Student: The target is an antitoxin VbhA domain-containing protein from Actinomycetes: MTPPLLIHPLAEVREQLSQVVSEFRAEGATAQPVVFGAHRKAEAVLLSYQAYREGYEAFQSLRRECDELLEQLSRYRAFAAALASVRAEGLEPPPDLIAQGERLVAGELTVDEAYEEALRRYRRQ

The starting nanobody, numbered sequentially, is: QVQLQESGGGVVGPGGSLRLACAFSGRDGRINSMAWFRQTPGEERDFVAAISSSGKFTSYGDFVEGRFTITRDNAKNTVNLQMNFLKPEDTADYYCAAARLVSPFGEIDYWGQGTQVTVSS

Predicted structure:
């Protein structure tokens, strides 16, 4: 359930825009947003420029964190599927492959580094 | 916790005046905008008036038509609504509301219990 909003009439915001901007100037990033619209709908919002910038920077930081977590989850799922496939054939993966997979999932090993480790191992044979 | 308590409701004839008051407990740097809403049975709450923390930005619902004035006394932690030239259609329960300073998107965080205003013809 969406919390109720303080929604100002559009005409009131238009008539007092200079005062709203003056308060944004005085309060900076902590200035409360002014939400407004017709027919009790939240159609637009005024923010101080400072609040907008800080919010955008925070959003971009969270987006980067989410992307990293999604990559980690994807690597975990691929590793788990590979283990399940090998074990479904009655085999046990070598301990060094399991350890490499765990390092990859944890982000302690990049895909490129894992590939290089495999090439060195394969070429020795 | 913030508590809001309304007072000043009552019965008045058409063209009369009432002054509603809303007291909020505690000086909390987390309270920013204060507002009044009204509600008749079976309907959603209608916006009446709002006032910024500084007291300098005010806004009113269209139906107010210059008849009401919202004011704020930060020293006494009160918000008042002076209602003049009352009409029978102003009959409703009037609710005080507060938005916290850190509320994202202007959400109303606290509501009072309401005070009844009846304008009888």
């Amino acid at each position: 359930m969406t919390p109720p909003l303080l929604i100002h009439p559009l005409a009131e915001v238009r008539e007092q825009l200079s005062q709203v901007v003056s308060e944004f100037r005085a309060e900076g990033a902590t200035a409360q947003p002014v939400v407004f619209g017709a027919h009790r709908k939240a159609e637009a919002v005024l923010l101080s420029y400072q609040a907008y910038r800080e919010g955008y920077e925070a959003f971009q930081s969270l987006r980067r964190e989410c992307d990293e977590l999604l990559e980690q989850l994807s690597r975990y799922r691929a590793f788990a599927a590979a283990l399940a496939s090998v074990r479904a054939e009655g085999l046990e993966p070598p301990p060094d492959l399991i350890a490499q997979g765990e390092r990859l999932v944890a982000g302690e090993l990049t895909v490129d580094e894992a590939y290089e480790e495999a090439l060195r191992r394969y070429r020795r044979q | 916790q913030v508590q809001l308590q309304e007072s000043g409701g009552g019965v008045v004839g058409p063209g009369g005046s009432l002054r509603l008051a809303c007291a909020f407990s505690g000086r909390d740097g987390r309270i920013n905008s204060m507002a009044w809403f009204r509600q008749t049975p079976g309907e959603e709450r209608d916006f009446v008036a709002a006032i910024s923390s500084s007291g300098k930005f005010t806004s009113y619902g269209d139906f107010v038509e210059g008849r009401f004035t919202i004011t704020r006394d930060n020293a006494k932690n009160t918000v008042n609504l002076q209602m003049n030239f009352l009409k029978p259609e102003d009959t409703a329960d009037y609710y005080c509301a507060a938005a916290r300073l850190v509320s994202p998107f202007g959400e109303i965080d606290y509501w009072g219990q309401g005070t009844q205003v009846t304008v009888s013809s």

Tutor: Every structure and outcome here is computed, and none rests on a binding measurement.

Student: The first round puts serine in place of the binder's Thr58, in CDR2, and glutamate in place of Gly106, in CDR3. Is that favourable?

Tutor: The starting design, our template, has no reliable pose, so neither residue has known partners. The prediction is unfavourable. The variant's placement is also uncertain, and the two mutations can't be separated.

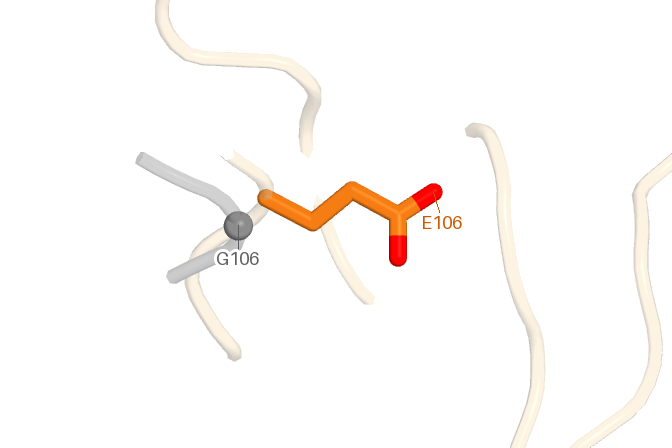
Glutamate in place of Gly106, with the old side chain gray, the new one orange and no target residue (blue in these close-ups) near enough to draw. Only one of the repeated predictions is pictured each time, with dashes for its possible hydrogen bonds; the text goes by what most predictions agree on, which may be fewer bonds.

Student: Is histidine in place of Ser59, another CDR2 residue without defined contacts, predicted to bind more strongly?

Tutor: No, it appears comparable. The larger ring brings no dependable pose, and the template stays.

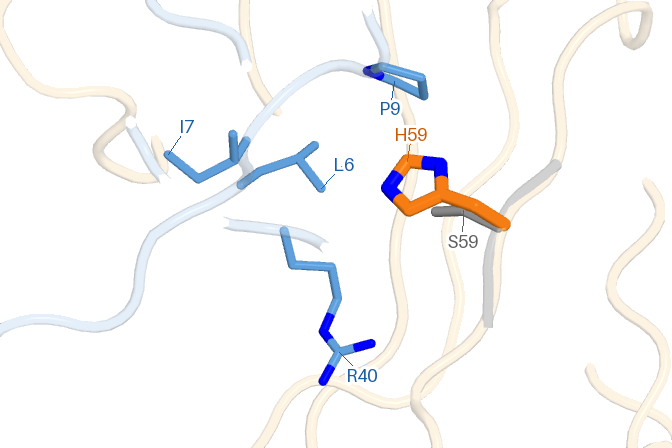
Histidine in place of Ser59, with target Leu6, Ile7, Pro9 and Arg40.

Student: Would I regret ordering serine in place of Ile108, in CDR3?

Tutor: Probably. Ile108 has no assigned partners, but predicted binding gets worse. Losing hydrophobic surface might matter, though no trustworthy contacts show it.

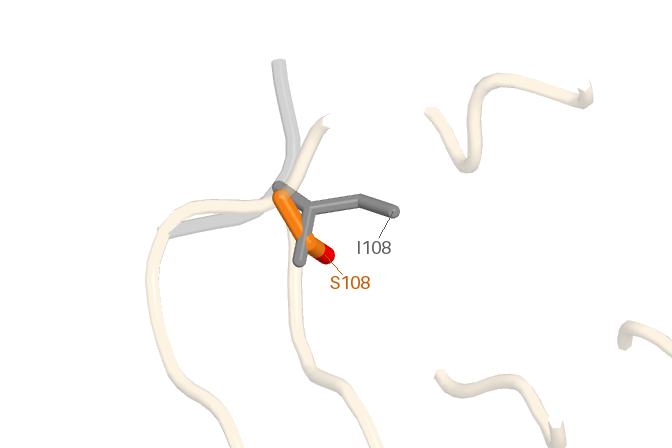
Serine in place of Ile108, with no target residue close enough to draw.

Student: Rate lysine in place of Ser59, still without known partners, for affinity.

Tutor: Negative, the prediction says. The pose remains unresolved, so why lysine fares worse than histidine is unexplained.

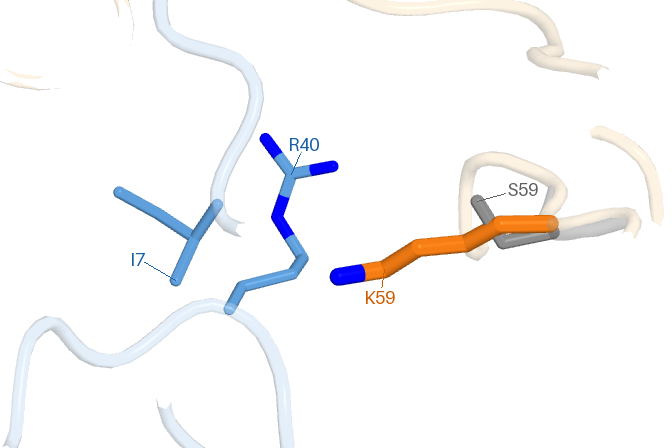
Lysine in place of Ser59, with target Ile7 and Arg40.

Student: Does leucine in place of Gly106, whose contacts are also undefined, undermine the template?

Tutor: Yes, predicted binding weakens, again without a settled pose. Glycine allows backbone shapes that other residues resist, so the loop may need it, but that is a guess.

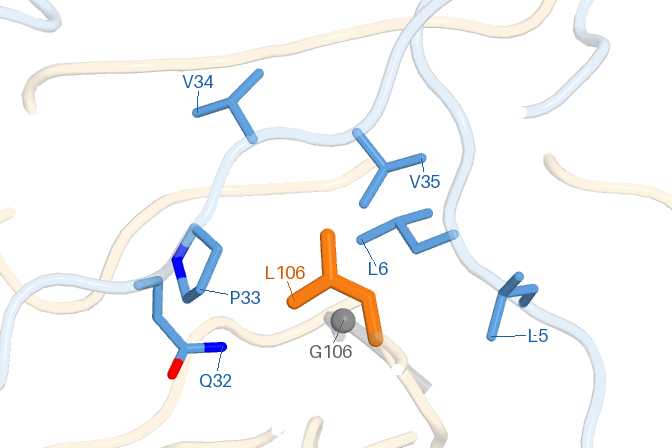
Leucine in place of Gly106, with target Leu5, Leu6 and Gln32 through Val35.

Student: Is glutamine in place of Ser52, in CDR2, a favourable change?

Tutor: Ser52 has no assignable contacts, and yes, the prediction is favourable. A credible pose emerges, with Gln52 resting against the target's helical Glu23 and hydrogen bonding to the backbone of its loop residue Gln32. The longer side chain probably spans two parts of the target that serine cannot. This becomes the template.

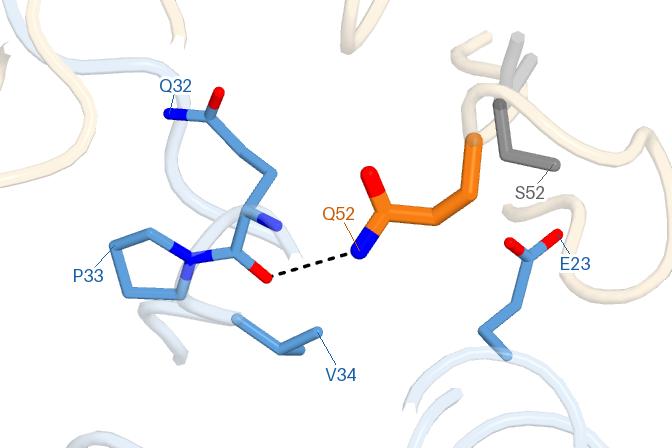
Glutamine in place of Ser52, with target Glu23, Gln32, Pro33 and Val34.

Student: Next come aspartate in place of Ser33, in CDR1, and asparagine in place of Gly106. Ser33 grazes target Leu6 and Gln32, while Gly106 shares a backbone hydrogen bond with Leu6. Is this variant predicted to bind more strongly?

Tutor: No, it appears to bind far more weakly, and the pose dissolves. Either mutation could be responsible. Still, every variant replacing Gly106 has lost ground, which would fit a backbone that must lie close against the target.

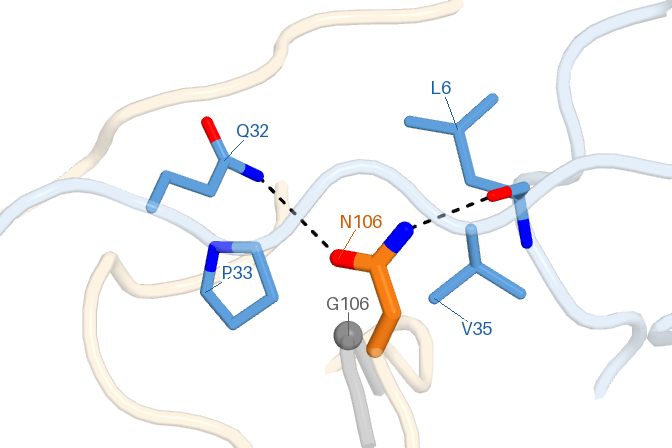
Asparagine in place of Gly106, with target Leu6, Gln32, Pro33 and Val35.

Student: The binder's Ser54, in CDR2, hydrogen bonds to target Glu23 through both backbone and side chain. Would I regret arginine in its place?

Tutor: No, it improves predicted binding. Arg54 keeps the backbone bond, lies along target Glu23, Ala26 and Glu27, hydrogen bonds to Ala26's backbone and forms a salt bridge with Glu27. Elsewhere, binder Lys56 gains a hydrogen bond to target Ser22, while binder Asn32 leaves target Gln32. A long, positive side chain likely suits this acidic helix face. Arg54 joins the template.

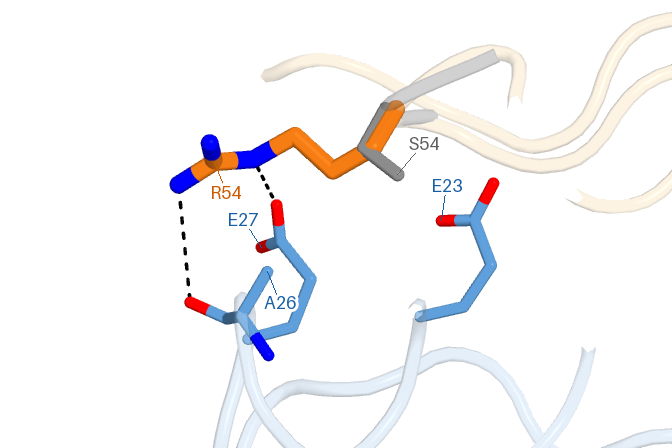
Arginine in place of Ser54, with target Glu23, Ala26 and Glu27.

Student: Rate glutamine in place of Ser53 together with tryptophan in place of Phe57, both in CDR2. Ser53 only brushes target Glu23 and Glu27. Phe57 nestles among target His8, Val13, Gln16, Gln19, Val20 and Val34, and its backbone hydrogen bonds to Glu23.

Tutor: Strongly negative in the prediction, with no reliable pose left. Phe57 had more to lose, but this pair alone can't assign blame.

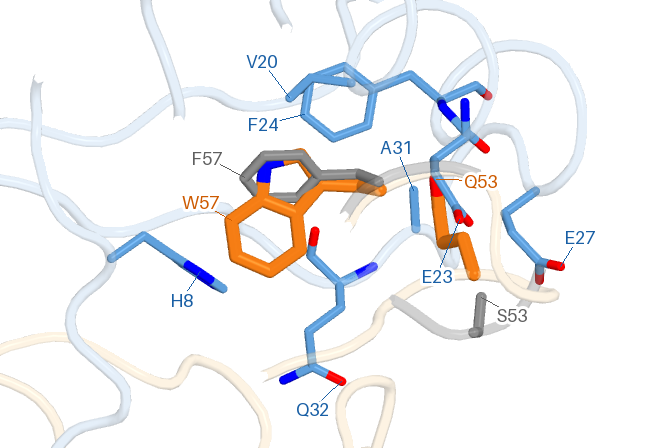
Tryptophan in place of Phe57 and glutamine in place of Ser53, with target His8, Val20, Glu23, Phe24, Glu27, Ala31 and Gln32.

Student: Does tryptophan in place of Phe57 alone, starting from those same contacts, undermine the template?

Tutor: Yes, predicted binding falls sharply and the pose is lost, so tryptophan suffices to do the damage. The pocket, lined partly by valines, seems to fit a phenyl ring too closely to accept the larger indole.

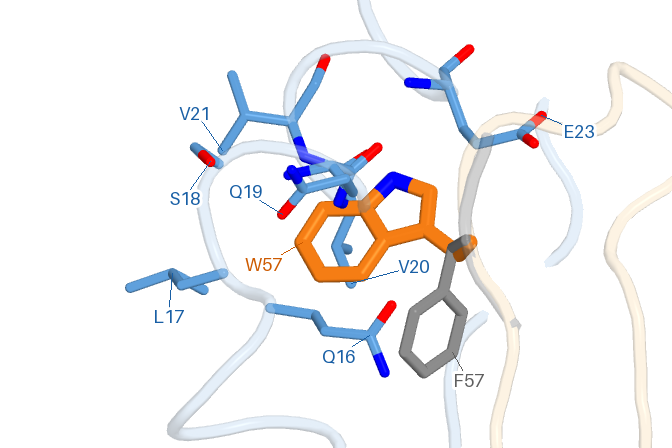
Tryptophan in place of Phe57, with target Gln16 through Val21 and Glu23.

Student: What about glutamine in place of Ser53 with lysine in place of Thr58? Ser53 still just skims target Glu23 and Glu27, and Thr58's backbone hydrogen bonds to target Gln16. Is that favourable?

Tutor: Yes, very favourable by prediction. Gln53 packs against target Glu27, Ala31 and Gln32 and hydrogen bonds to the backbones of Thr30 and Gln32. Lys58 simply keeps the bond to Gln16, while binder Arg54 gives up its packing on Glu23 and its bond to Ala26. The new contacts suggest that glutamine's amide anchors the target loop, but neither mutation is tested alone. Both enter the template.

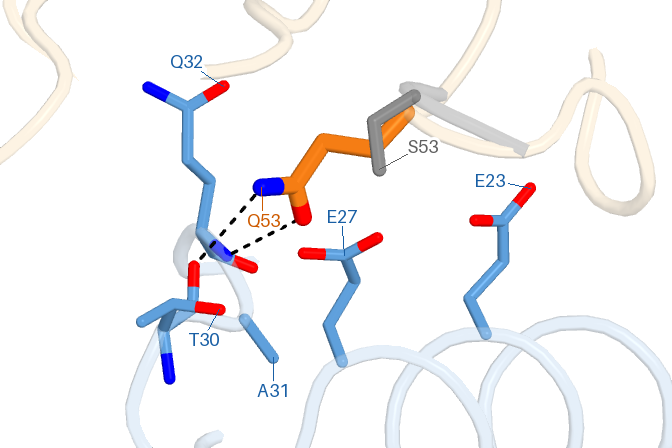
Glutamine in place of Ser53, with target Glu23, Glu27, Thr30, Ala31 and Gln32.

Student: The binder's Phe105, in CDR3, makes only glancing contact with target Leu5, Pro33 and Val35. Is serine in its place predicted to bind more strongly?

Tutor: No, it appears far weaker, with no dependable pose. Such light contacts hardly explain that. The ring may shape CDR3 or shelter those nonpolar target residues.

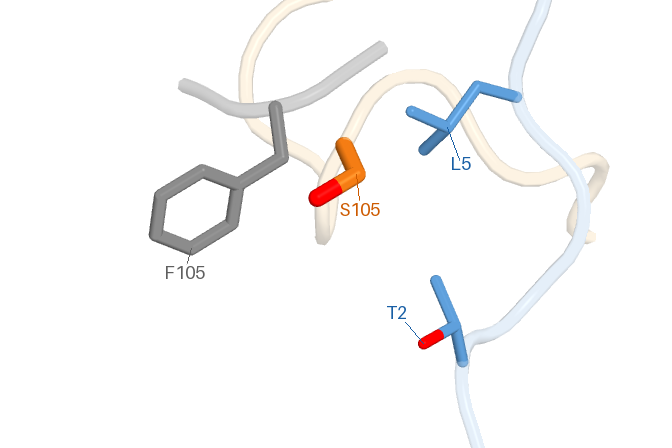
Serine in place of Phe105, with target Thr2 and Leu5.

Student: Would I regret asparagine in place of the same lightly touching Phe105?

Tutor: Probably; predicted binding gets much worse. A pose survives, but rearranged, with Asn105 grazing target Leu5 and Ala42. The binder's framework residues Phe37 and Arg45 now meet target Pro4, and its Leu101 meets Pro33. Meanwhile Gln52 loses target Glu23, and Gln53 loses Glu27 and the bond to Thr30. Both smaller, polar replacements fare badly, suggesting that hydrophobic bulk here helps keep the binder seated.

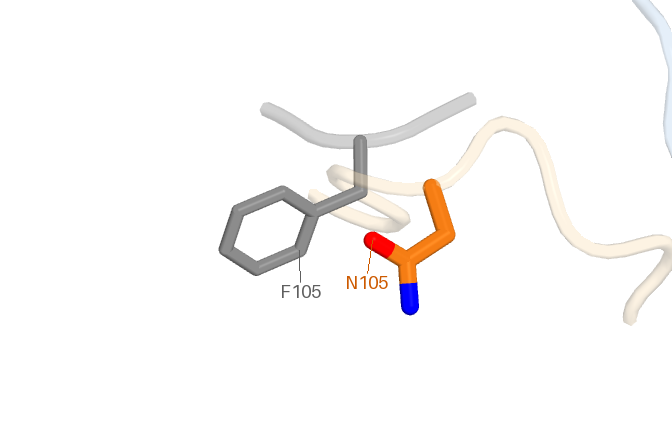
Asparagine in place of Phe105, with no target residue near enough to draw.

Student: Rate glutamate in place of Lys56 plus leucine in place of Phe57. Lys56 lies against target Ser22 and Glu23, hydrogen bonding to both, the latter through its own backbone. Phe57 occupies its pocket by target Val13, Val20 and Val34.

Tutor: Very negative, as modelled, and the pose disappears. Glutamate could repel the target's Glu23, and leucine could underfill the pocket. Their shares can't be told apart.

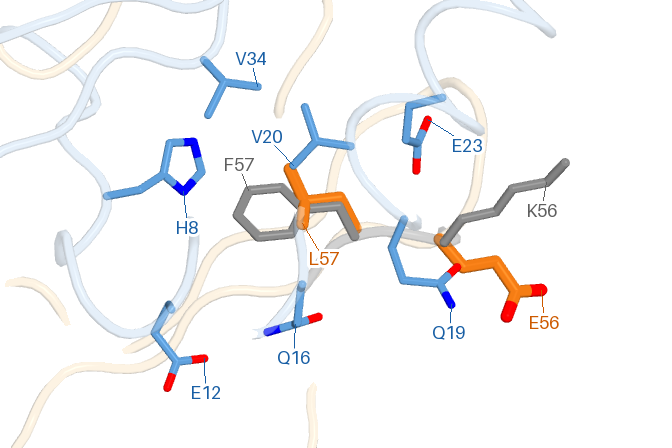
Leucine in place of Phe57 and glutamate in place of Lys56, with target His8, Glu12, Gln16, Gln19, Val20, Glu23 and Val34.

Student: Does lysine in place of Ile31, with glutamate in place of Phe57, undermine the template? Ile31, in CDR1, is at the fringe of target Glu27 and Gln32, and Phe57 sits in that same pocket.

Tutor: Yes, severely in the prediction, leaving no credible pose. Burying a charge among valines is likely costly, and every variant lacking Phe57 has collapsed. Lys31's own effect is unknown.

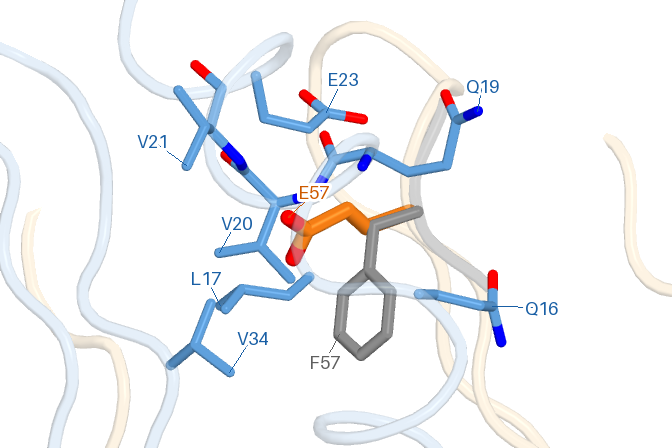
Glutamate in place of Phe57, with target Gln16, Leu17, Gln19, Val20, Val21, Glu23 and Val34.

Student: Is phenylalanine in place of Ala50, with lysine in place of Ser59, favourable? In CDR2, Ala50 touches target Leu6, while Ser59 hydrogen bonds to target His8 and lies against it and Glu12.

Tutor: No, it is predicted to be highly unfavourable, and the placement becomes uncertain. The ring may crowd Leu6, and lysine may forfeit the bond to His8. Lys59 also hurt the starting design, but neither mutation is isolated on this template.

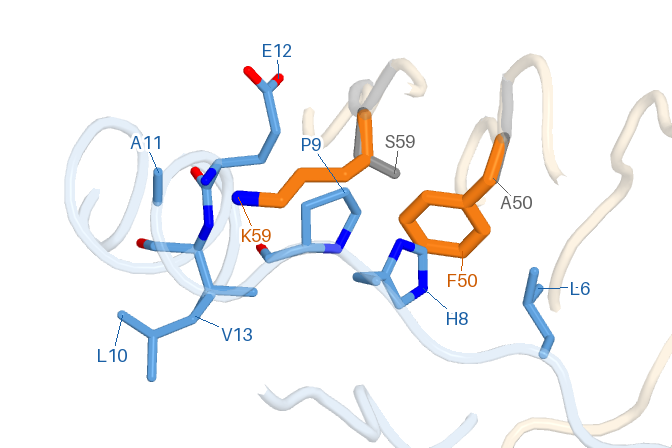
Lysine in place of Ser59 and phenylalanine in place of Ala50, with target Leu6 and His8 through Val13.

Student: Which design is best overall?

Tutor: The template carrying Gln52, Gln53, Arg54 and Lys58. It has a confidently modelled interface and is predicted to bind far better than the start: QVQLQESGGGVVGPGGSLRLACAFSGRDGRINSMAWFRQTPGEERDFVAAIQQRGKFKSYGDFVEGRFTITRDNAKNTVNLQMNFLKPEDTADYYCAAARLVSPFGEIDYWGQGTQVTVSS

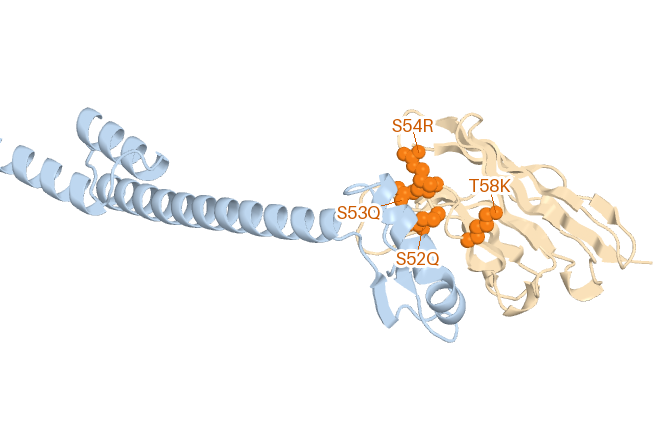
The final complex, with the target pale blue, the binder pale orange and side chains that differ from the start as orange spheres.

Student: What does this target want from a binder?

Tutor: The predictions favour a CDR2 that grips the target's helix and adjoining loop. That means phenylalanine at binder position 57 for the pocket around target Val13, Val20 and Val34, glutamines at 52 and 53 to reach the backbone around target Gln32, and arginine at 54 to pair with target Glu27. Binder Lys56 and Ser59 add hydrogen bonds to target Ser22 and His8, while Lys58 bonds through its backbone, leaving its side chain's value uncertain.

In CDR3, they favour keeping Gly106 and Ile108, whose backbones pair with target Leu6 and Pro4, and the bulky, nonpolar Phe105. They argue against tryptophan at 57, small polar residues at 105 or 108, leucine at 106 and lysine at 59. Leucine or glutamate at 57, acids at 33 or 56 and bulk at 50 also look risky, though those appear only in paired mutations.